The target is cobalt-precorrin-2 C(20)-methyltransferase from Bacteroidaceae: MSPIQFVSLGPGEAELITLKGLKALQNADCIFCPETPVRDGHSLSRAADIMLRLDIPANRIRRFSLPMSKQRTDALNAYDQVYAAALSLHHAGKKVAIVAEGDAGFYSSVHYIYEKLQAAGIPVEQIAGIPAFIAAGARGGLHIASQEERLTVIPGITTAEEIERLIQSQNTVVIMKLSQCTDEVHRCIRLHPEYDYRYFENVGTPQEKYISDGQQLETLRFPYFSLLIIRHNGF

The starting binder is a nanobody (VHH) of 116 residues: QLQLVESGGGLVQAGGSMRLSCAASGTYDIAIMGWHRQAPGKQRELVAKIVDDITLYDDSVKGRFTISRDNTKNTVYLQMNSLKVEDTAVYYCAALLRSNTNKAYWGQGTQVTVSS

Backbone model:
Amino acid sequence: MSPIQFVSLGPGEAELITLKGLKALQNADCIFCPETPVRDGHSLSRAADIMLRLDIPANRIRRFSLPMSKQRTDALNAYDQVYAAALSLHHAGKKVAIVAEGDAGFYSSVHYIYEKLQAAGIPVEQIAGIPAFIAAGARGGLHIASQEERLTVIPGITTAEEIERLIQSQNTVVIMKLSQCTDEVHRCIRLHPEYDYRYFENVGTPQEKYISDGQQLETLRFPYFSLLIIRHNGF
Amino acid sequence: QLQLVESGGGLVQAGGSMRLSCAASGTYDIAIMGWHRQAPGKQRELVAKIVDDITLYDDSVKGRFTISRDNTKNTVYLQMNSLKVEDTAVYYCAALLRSNTNKAYWGQGTQVTVSS
Repeated sequence: MSPIQFVSLGPGEAELITLKGLKALQNADCIFCPETPVRDGHSLSRAADIMLRLDIPANRIRRFSLPMSKQRTDALNAYDQVYAAALSLHHAGKKVAIVAEGDAGFYSSVHYIYEKLQAAGIPVEQIAGIPAFIAAGARGGLHIASQEERLTVIPGITTAEEIERLIQSQNTVVIMKLSQCTDEVHRCIRLHPEYDYRYFENVGTPQEKYISDGQQLETLRFPYFSLLIIRHNGF
Repeated sequence: QLQLVESGGGLVQAGGSMRLSCAASGTYDIAIMGWHRQAPGKQRELVAKIVDDITLYDDSVKGRFTISRDNTKNTVYLQMNSLKVEDTAVYYCAALLRSNTNKAYWGQGTQVTVSS
């Protein structure tokens, strides 16, 4: 039987999907795709938008709603329903895909479904994609890490002291979800105006924002979907 | 363009003291000033830096060296006490402008030699 395929869509631009990912979507009988409810009864799905731009038939796309609740149980219940539906379709001989923005192996919540299917003995395949910070590096013309430099990705909460320690030990630092550490990032910029700060919002979408001047960041309030790349600047 | 003029180097005996000065030209808004050093056969390394009133020191000089800044003269100082032979190096003044923190300005360097 064909594996259930976990397909990475890349960061937002339709052309940044891999050829392997595109072929998997084109061959799938059913594609599971997250959506987020919004206030007025509508829903948003960046993943669905990407696939529609790639001419994937809308009737193959099965949207599942992620609850706005912060309760872990509510999120796991939504993913368990996708697991059960995917398993049923697979046993019926259907080709099933489950999509992730960016890369399916990099801070991707659909990996919960991947592990359940694998534990159930179902053949699964993960197809790589471009995570947002790689696309951000390309958009900014950055050599994200070179030579013996290391890379640390921080998924939100941090301190100016942690950033300083990492930079001083030859790390490029990538910070996601800057709203969770706004004050500490501001403090880092005041203590280290010499670091190279590259800031991005909504990479790969029409709402993309890029700031390369650390002074502009000192008073900026960061949204949840924000990304910062910090590098040593030779000082 | 910003120019940095260093003074105060020379020969000193171990255990002695020395004060380096670096004057910045013009009326630039300087975000950071600092001192780096390059010992024979080694890479240039940060010694101390100052951002407003906040200072940072390399571990090898903590408690012995003091960086200070006179904003009215746009001058940075490095007071070096309890000098060791290992402090022998060329000392460079460095600065970044607030208008462009991606470009460092460097002085010509001043030799500090610590004899035993």

The site centres on the target loop H192, P193, E194 and Y195, with L191, Q215, N233 and F235 nearby. Binder residues A31, V51 and T101 surround target P193, binder K49 forms a salt bridge with target E194, and binder I32, H36, A94 and L96 gather around target F235. Numbering is sequential along each chain, not by an antibody scheme, and all substitutions are in the binder. Every structure is a computer model, and every effect on binding is judged from such models, not measured.

Trial 1. In CDR3, A95 grazes target F235 and N102 grazes target N233. What does A95K/N102D do?

Prediction: The pair is expected to hurt, and the starting design stays. The variant cannot be placed reliably on the target, so contacts do not reveal which new charge is at fault.

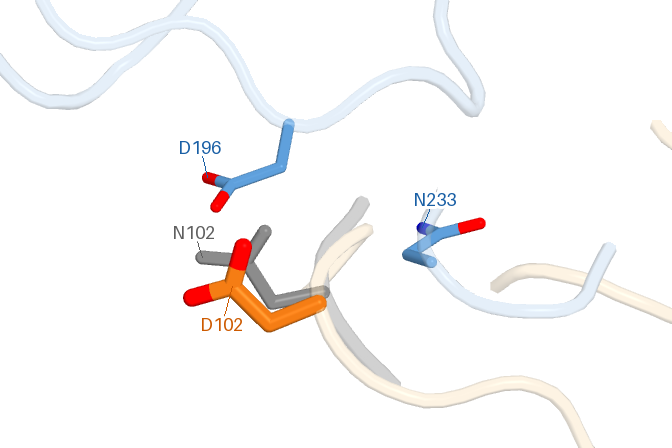
N102D is shown with target D196 and N233, with the old side chain gray, the new one orange and target residues blue. Throughout, dashed lines are the polar contacts of just the one model drawn; the text follows the consensus of the predictions, so the two can differ.

Trial 2. A94 rests against target F235, while N102 just reaches target N233. How does A94L/N102V fare?

Prediction: It is predicted to be damaging and is dropped. No dependable pose emerges, and either hydrophobic replacement could be responsible.

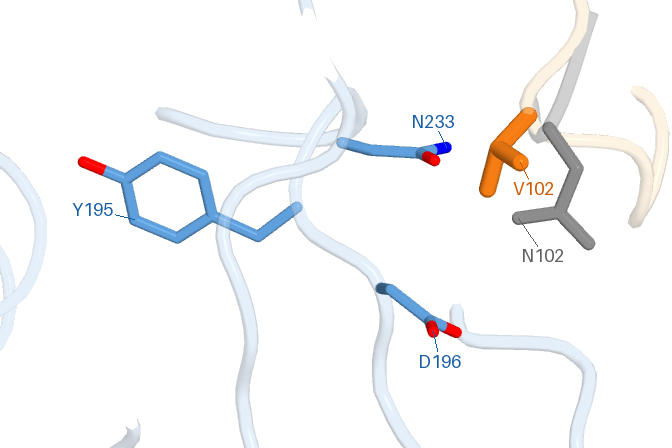
N102V, laid onto the earlier design's pose, is shown with target Y195, D196 and N233.

Trial 3. L56 in CDR2 skims target E164, Q168 and H192, as N102 does target N233. What follows from L56I/N102R?

Prediction: The substitutions are predicted to be tolerated, with about the same result, and are not kept. I56 remains peripheral. R102 forms a salt bridge with target D196 and a hydrogen bond to the backbone of target S212, but lies near target R198, whose like charge may cancel the gain.

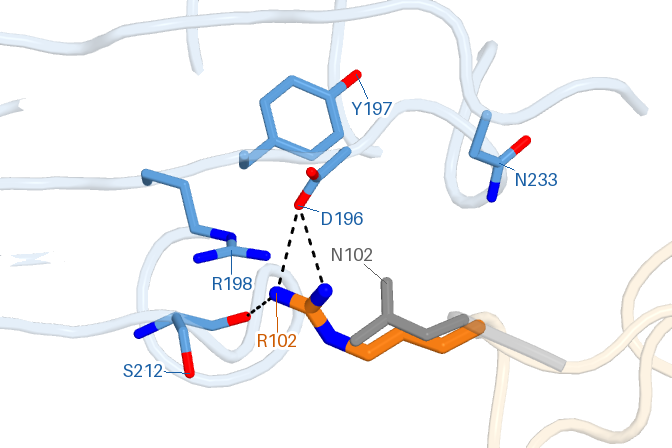
N102R is shown with target D196, Y197, R198, S212 and N233.

Trial 4. A31 in CDR1 lies against target P193, and I54 in CDR2 against target L191. What is the effect of A31I/I54E?

Prediction: This pair is expected to help, and the variant becomes the best design so far. Both positions keep their partners. Binder K49 gains a hydrogen bond to the backbone of target L191, and binder T101 now meets target Q215. The larger isoleucine may fit the proline ring more snugly, though neither substitution is tested alone.

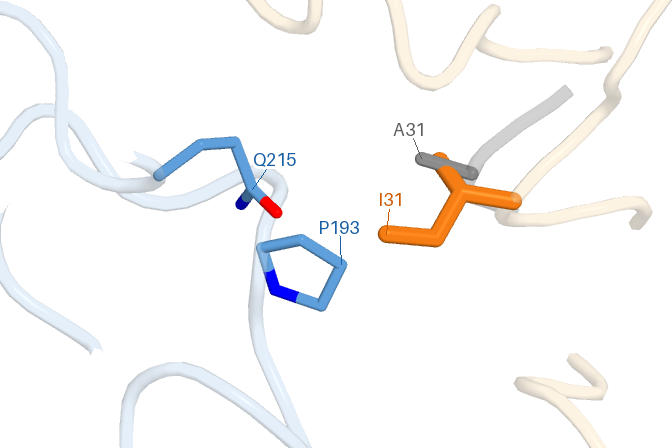
A31I is shown with target P193 and Q215.

Trial 5. K49 in CDR2 hydrogen-bonds to target H192 and the L191 backbone, and lies against target E194 in a salt bridge. V51 contacts target P193. What happens with K49V/V51E?

Prediction: The change is expected to hurt badly and is discarded. The model finds no convincing placement. Valine cannot make the lysine's polar bonds, and a glutamate near target E194 may add repulsion.

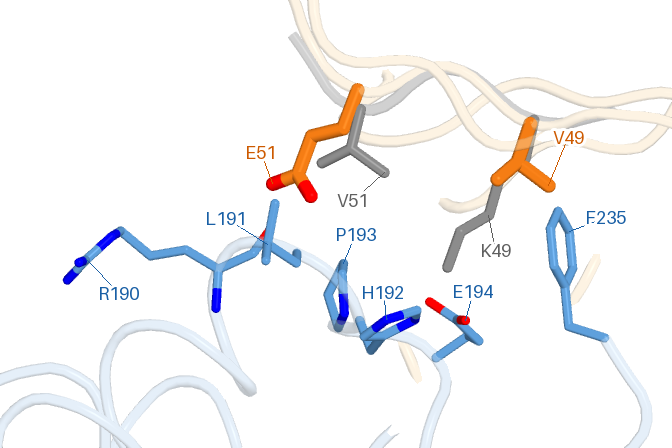
K49V/V51E, laid onto the earlier design's pose, is shown with target R190, L191, H192, P193, E194 and F235.

Trial 6. In CDR3, R98 brushes target Q215. T101 hydrogen-bonds to the backbone of target P193 and sits against both P193 and Q215. What comes of R98Y/T101W?

Prediction: It is predicted to be severely damaging, so the trial 4 design stands. The pose is uncertain, but tryptophan lacks the threonine hydroxyl and may be too bulky here. The tyrosine could also contribute.

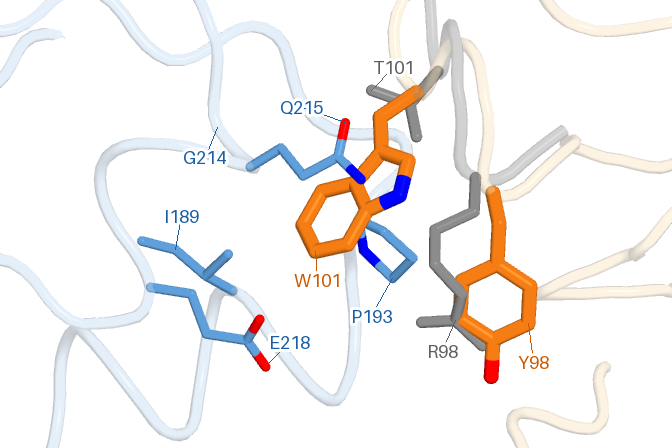
R98Y/T101W is shown with target I189, P193, G214, Q215 and E218.

Trial 7. A94 offers only a methyl side chain to target F235. What does A94I do?

Prediction: The substitution is predicted to be advantageous and is carried forward. I94 still contacts target F235, which gains binder W106 as a partner and loses binder I32. Target Q215 trades its contact with binder T101 for a hydrogen bond with the backbone of binder R98. Isoleucine probably fills the space beside the aromatic ring better. The setback in trial 2 may therefore reflect leucine's different shape or the accompanying N102V.

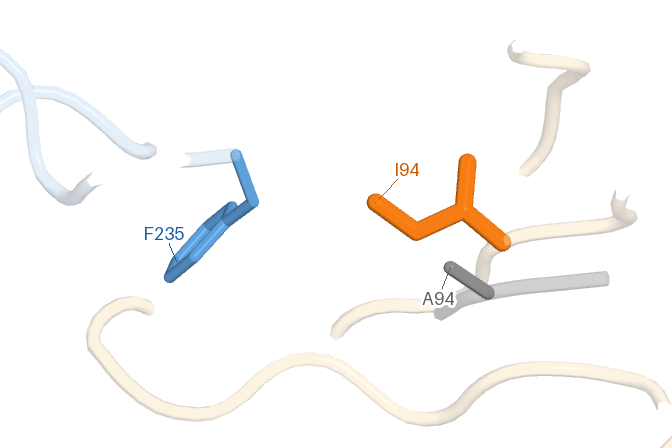
A94I is shown with target F235.

Trial 8. K49 makes polar bonds to target L191, H192 and E194, while L96 in CDR3 nestles against target E194 and F235. How does K49Y/L96H compare?

Prediction: Expected to hurt greatly, it is set aside. No trustworthy pose results. Losing the lysine's charge is a plausible cause, perhaps compounded by a more polar residue beside target F235.

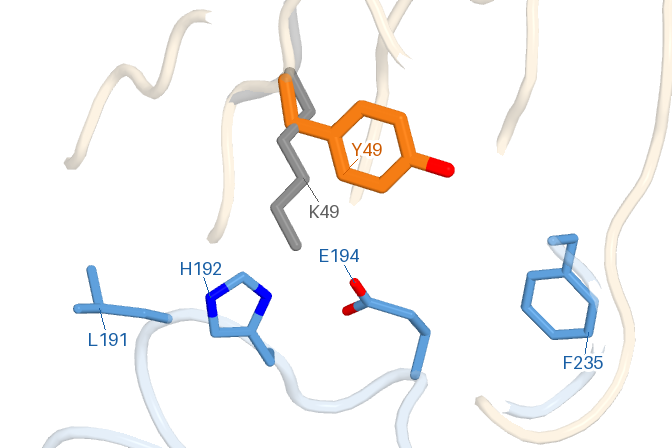
K49Y, laid onto the earlier design's pose, is shown with target L191, H192, E194 and F235.

Trial 9. T101 leans on target P193 and hydrogen-bonds to its backbone. What is the result of T101A?

Prediction: Alanine is expected to hurt, so threonine stays. A101 still touches target P193, but the hydrogen bond is gone. Since this is the only substitution, it suggests that the hydroxyl matters.

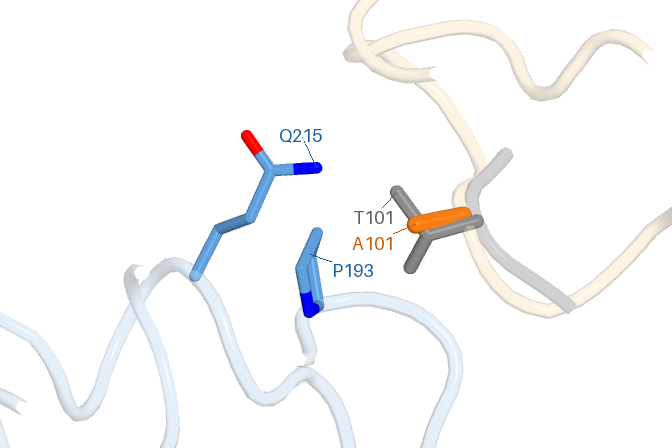
T101A is shown with target P193 and Q215.

Trial 10. The backbone of R98 hydrogen-bonds to target Q215, and T101 to the backbone of target P193. What about R98S/T101P?

Prediction: The pair is predicted to be highly damaging and is not retained. The binder has no reliable position on the target. Proline removes the hydroxyl and may distort CDR3, although its effect cannot be separated from the serine's.

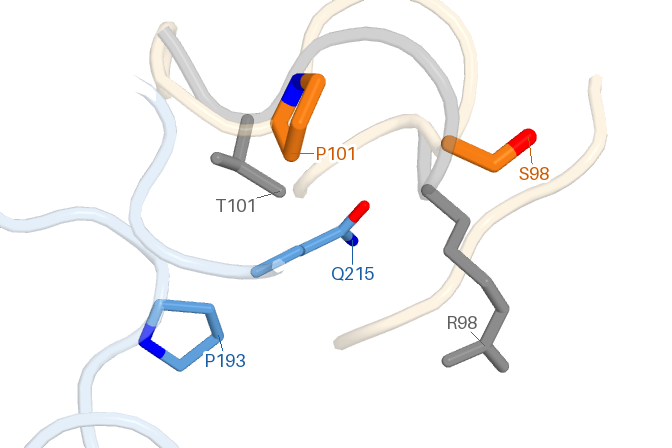
R98S/T101P is shown with target P193 and Q215.

Trial 11. I94 sits against target F235, and T101 touches and hydrogen-bonds to target P193. Where does I94F/T101E lead?

Prediction: It is expected to hurt sharply, leaving the trial 7 design in place. With no credible pose, the reasons are tentative: phenylalanine may crowd target F235, and glutamate cannot donate a side-chain hydrogen bond as threonine can.

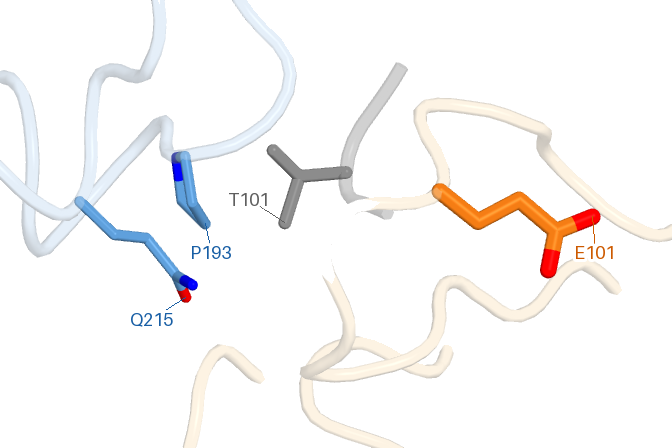
T101E, laid onto the earlier design's pose, is shown with target P193 and Q215.

Trial 12. K49 pairs its charge with target E194 and hydrogen-bonds to target H192 and the L191 backbone. What does K49S do?

Prediction: This single substitution is predicted to be very damaging, and lysine is kept. The complex can no longer be modelled with confidence. Serine is uncharged and probably too short to reach those partners. Loss of K49 could thus be enough to explain trials 5 and 8.

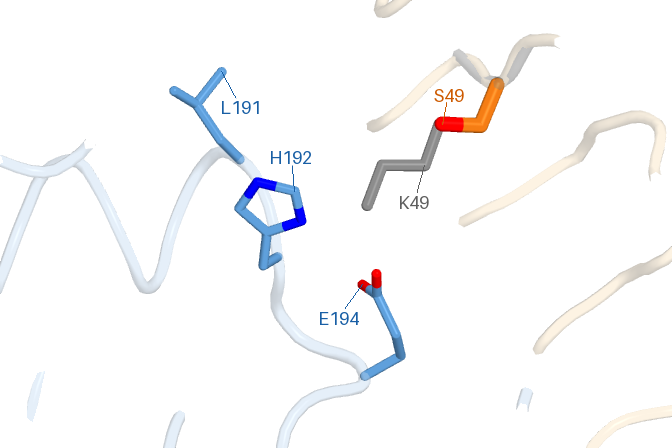
K49S, laid onto the earlier design's pose, is shown with target L191, H192 and E194.

Trial 13. I32 in CDR1 lies along target P193 and E194, and A104 in CDR3 contacts target F235. How does I32L/A104P fare?

Prediction: The pair is expected to help and joins the best design so far. Both residues keep their partners. Binder K49 regains close packing with target E194, and binder T101 with target Q215, while binder R98 loses its backbone hydrogen bond. Leucine may fit the target loop better, or proline may steady CDR3, but the credit cannot be divided.

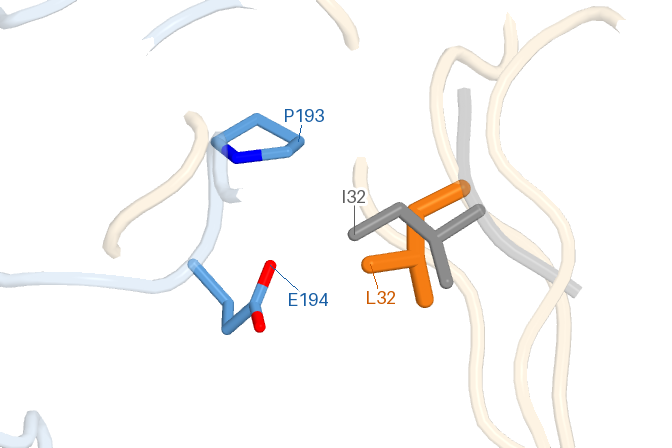
I32L is shown with target P193 and E194.

Trial 14. L96 presses against target E194 and F235. What is the effect of L96N?

Prediction: Asparagine is predicted to be damaging and is not adopted. N96 loses target F235 and only grazes target E194. Binder N102 picks up target E194, but binder L32, K49 and I94 lose their packing against target P193, E194 and F235, respectively. The hydrophobic leucine seems to keep its neighbours seated too.

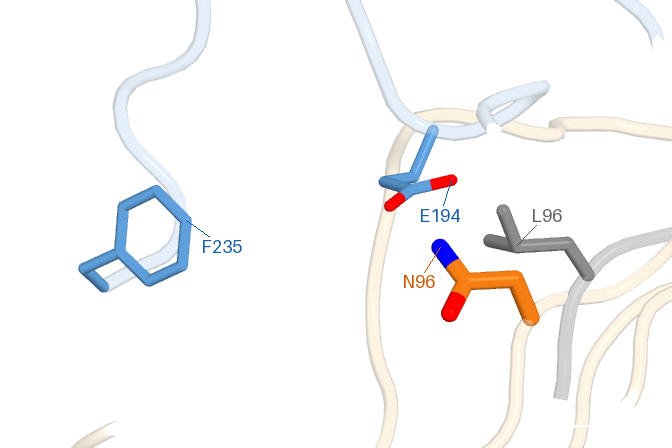
L96N is shown with target E194 and F235.

Trial 15. R98 lightly touches target Q215. T101 contacts target P193 and Q215 and hydrogen-bonds to the P193 backbone. What happens with R98K/T101V?

Prediction: The substitutions are expected to hurt and are left out. K98 skims target Q215 as arginine does, and V101 preserves the packing but not the hydrogen bond. Valine has nearly the shape of threonine, so this result, together with T101A, points to the missing hydroxyl.

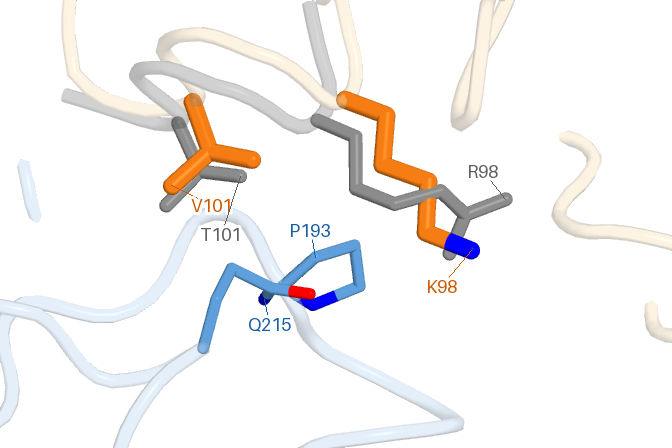
R98K/T101V is shown with target P193 and Q215.

The best design overall is that of trial 13, carrying A31I/I32L/I54E/A94I/A104P. Its predicted interface ranks far above that of the start and is modelled with moderate confidence.

Its sequence is: QLQLVESGGGLVQAGGSMRLSCAASGTYDIILMGWHRQAPGKQRELVAKIVDDETLYDDSVKGRFTISRDNTKNTVYLQMNSLKVEDTAVYYCIALLRSNTNKPYWGQGTQVTVSS

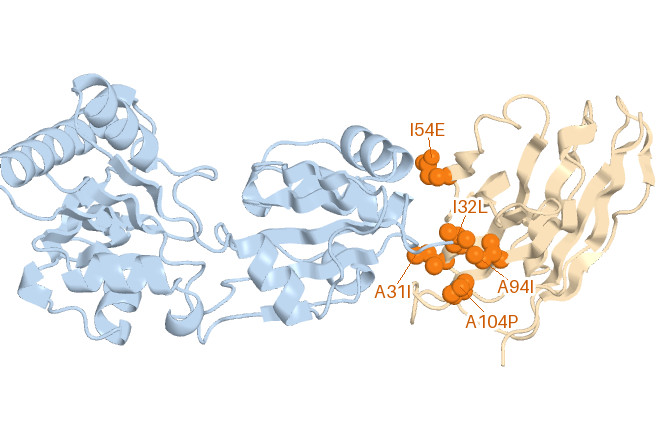
The whole final complex is shown with the target pale blue, the binder pale orange and the side chains that differ from the start as orange spheres.

Against this target, the predictions favor a binder that holds the stretch from L191 to E194 with polar anchors. Binder position 49 calls for lysine, whose long, positive side chain reaches target L191, H192 and E194. Position 101 calls for threonine, which is compact and can hydrogen-bond to the backbone of target P193.

Around these anchors, the predictions favor close, mostly hydrophobic packing: binder I31, L32 and V51 on target P193, and binder I94, L96 and P104, with framework H36 and W106, on target F235. The evidence is most direct for I94 and L96. I31, L32 and P104, like E54 beside target L191, are supported only as members of pairs.

The changes to avoid are replacing K49, removing the hydroxyl of T101 and making position 96 polar. Extra bulk at position 94 is not reliably favored beyond isoleucine, and a new salt bridge from position 102, close to a like charge, brings no predicted gain in the variant tried.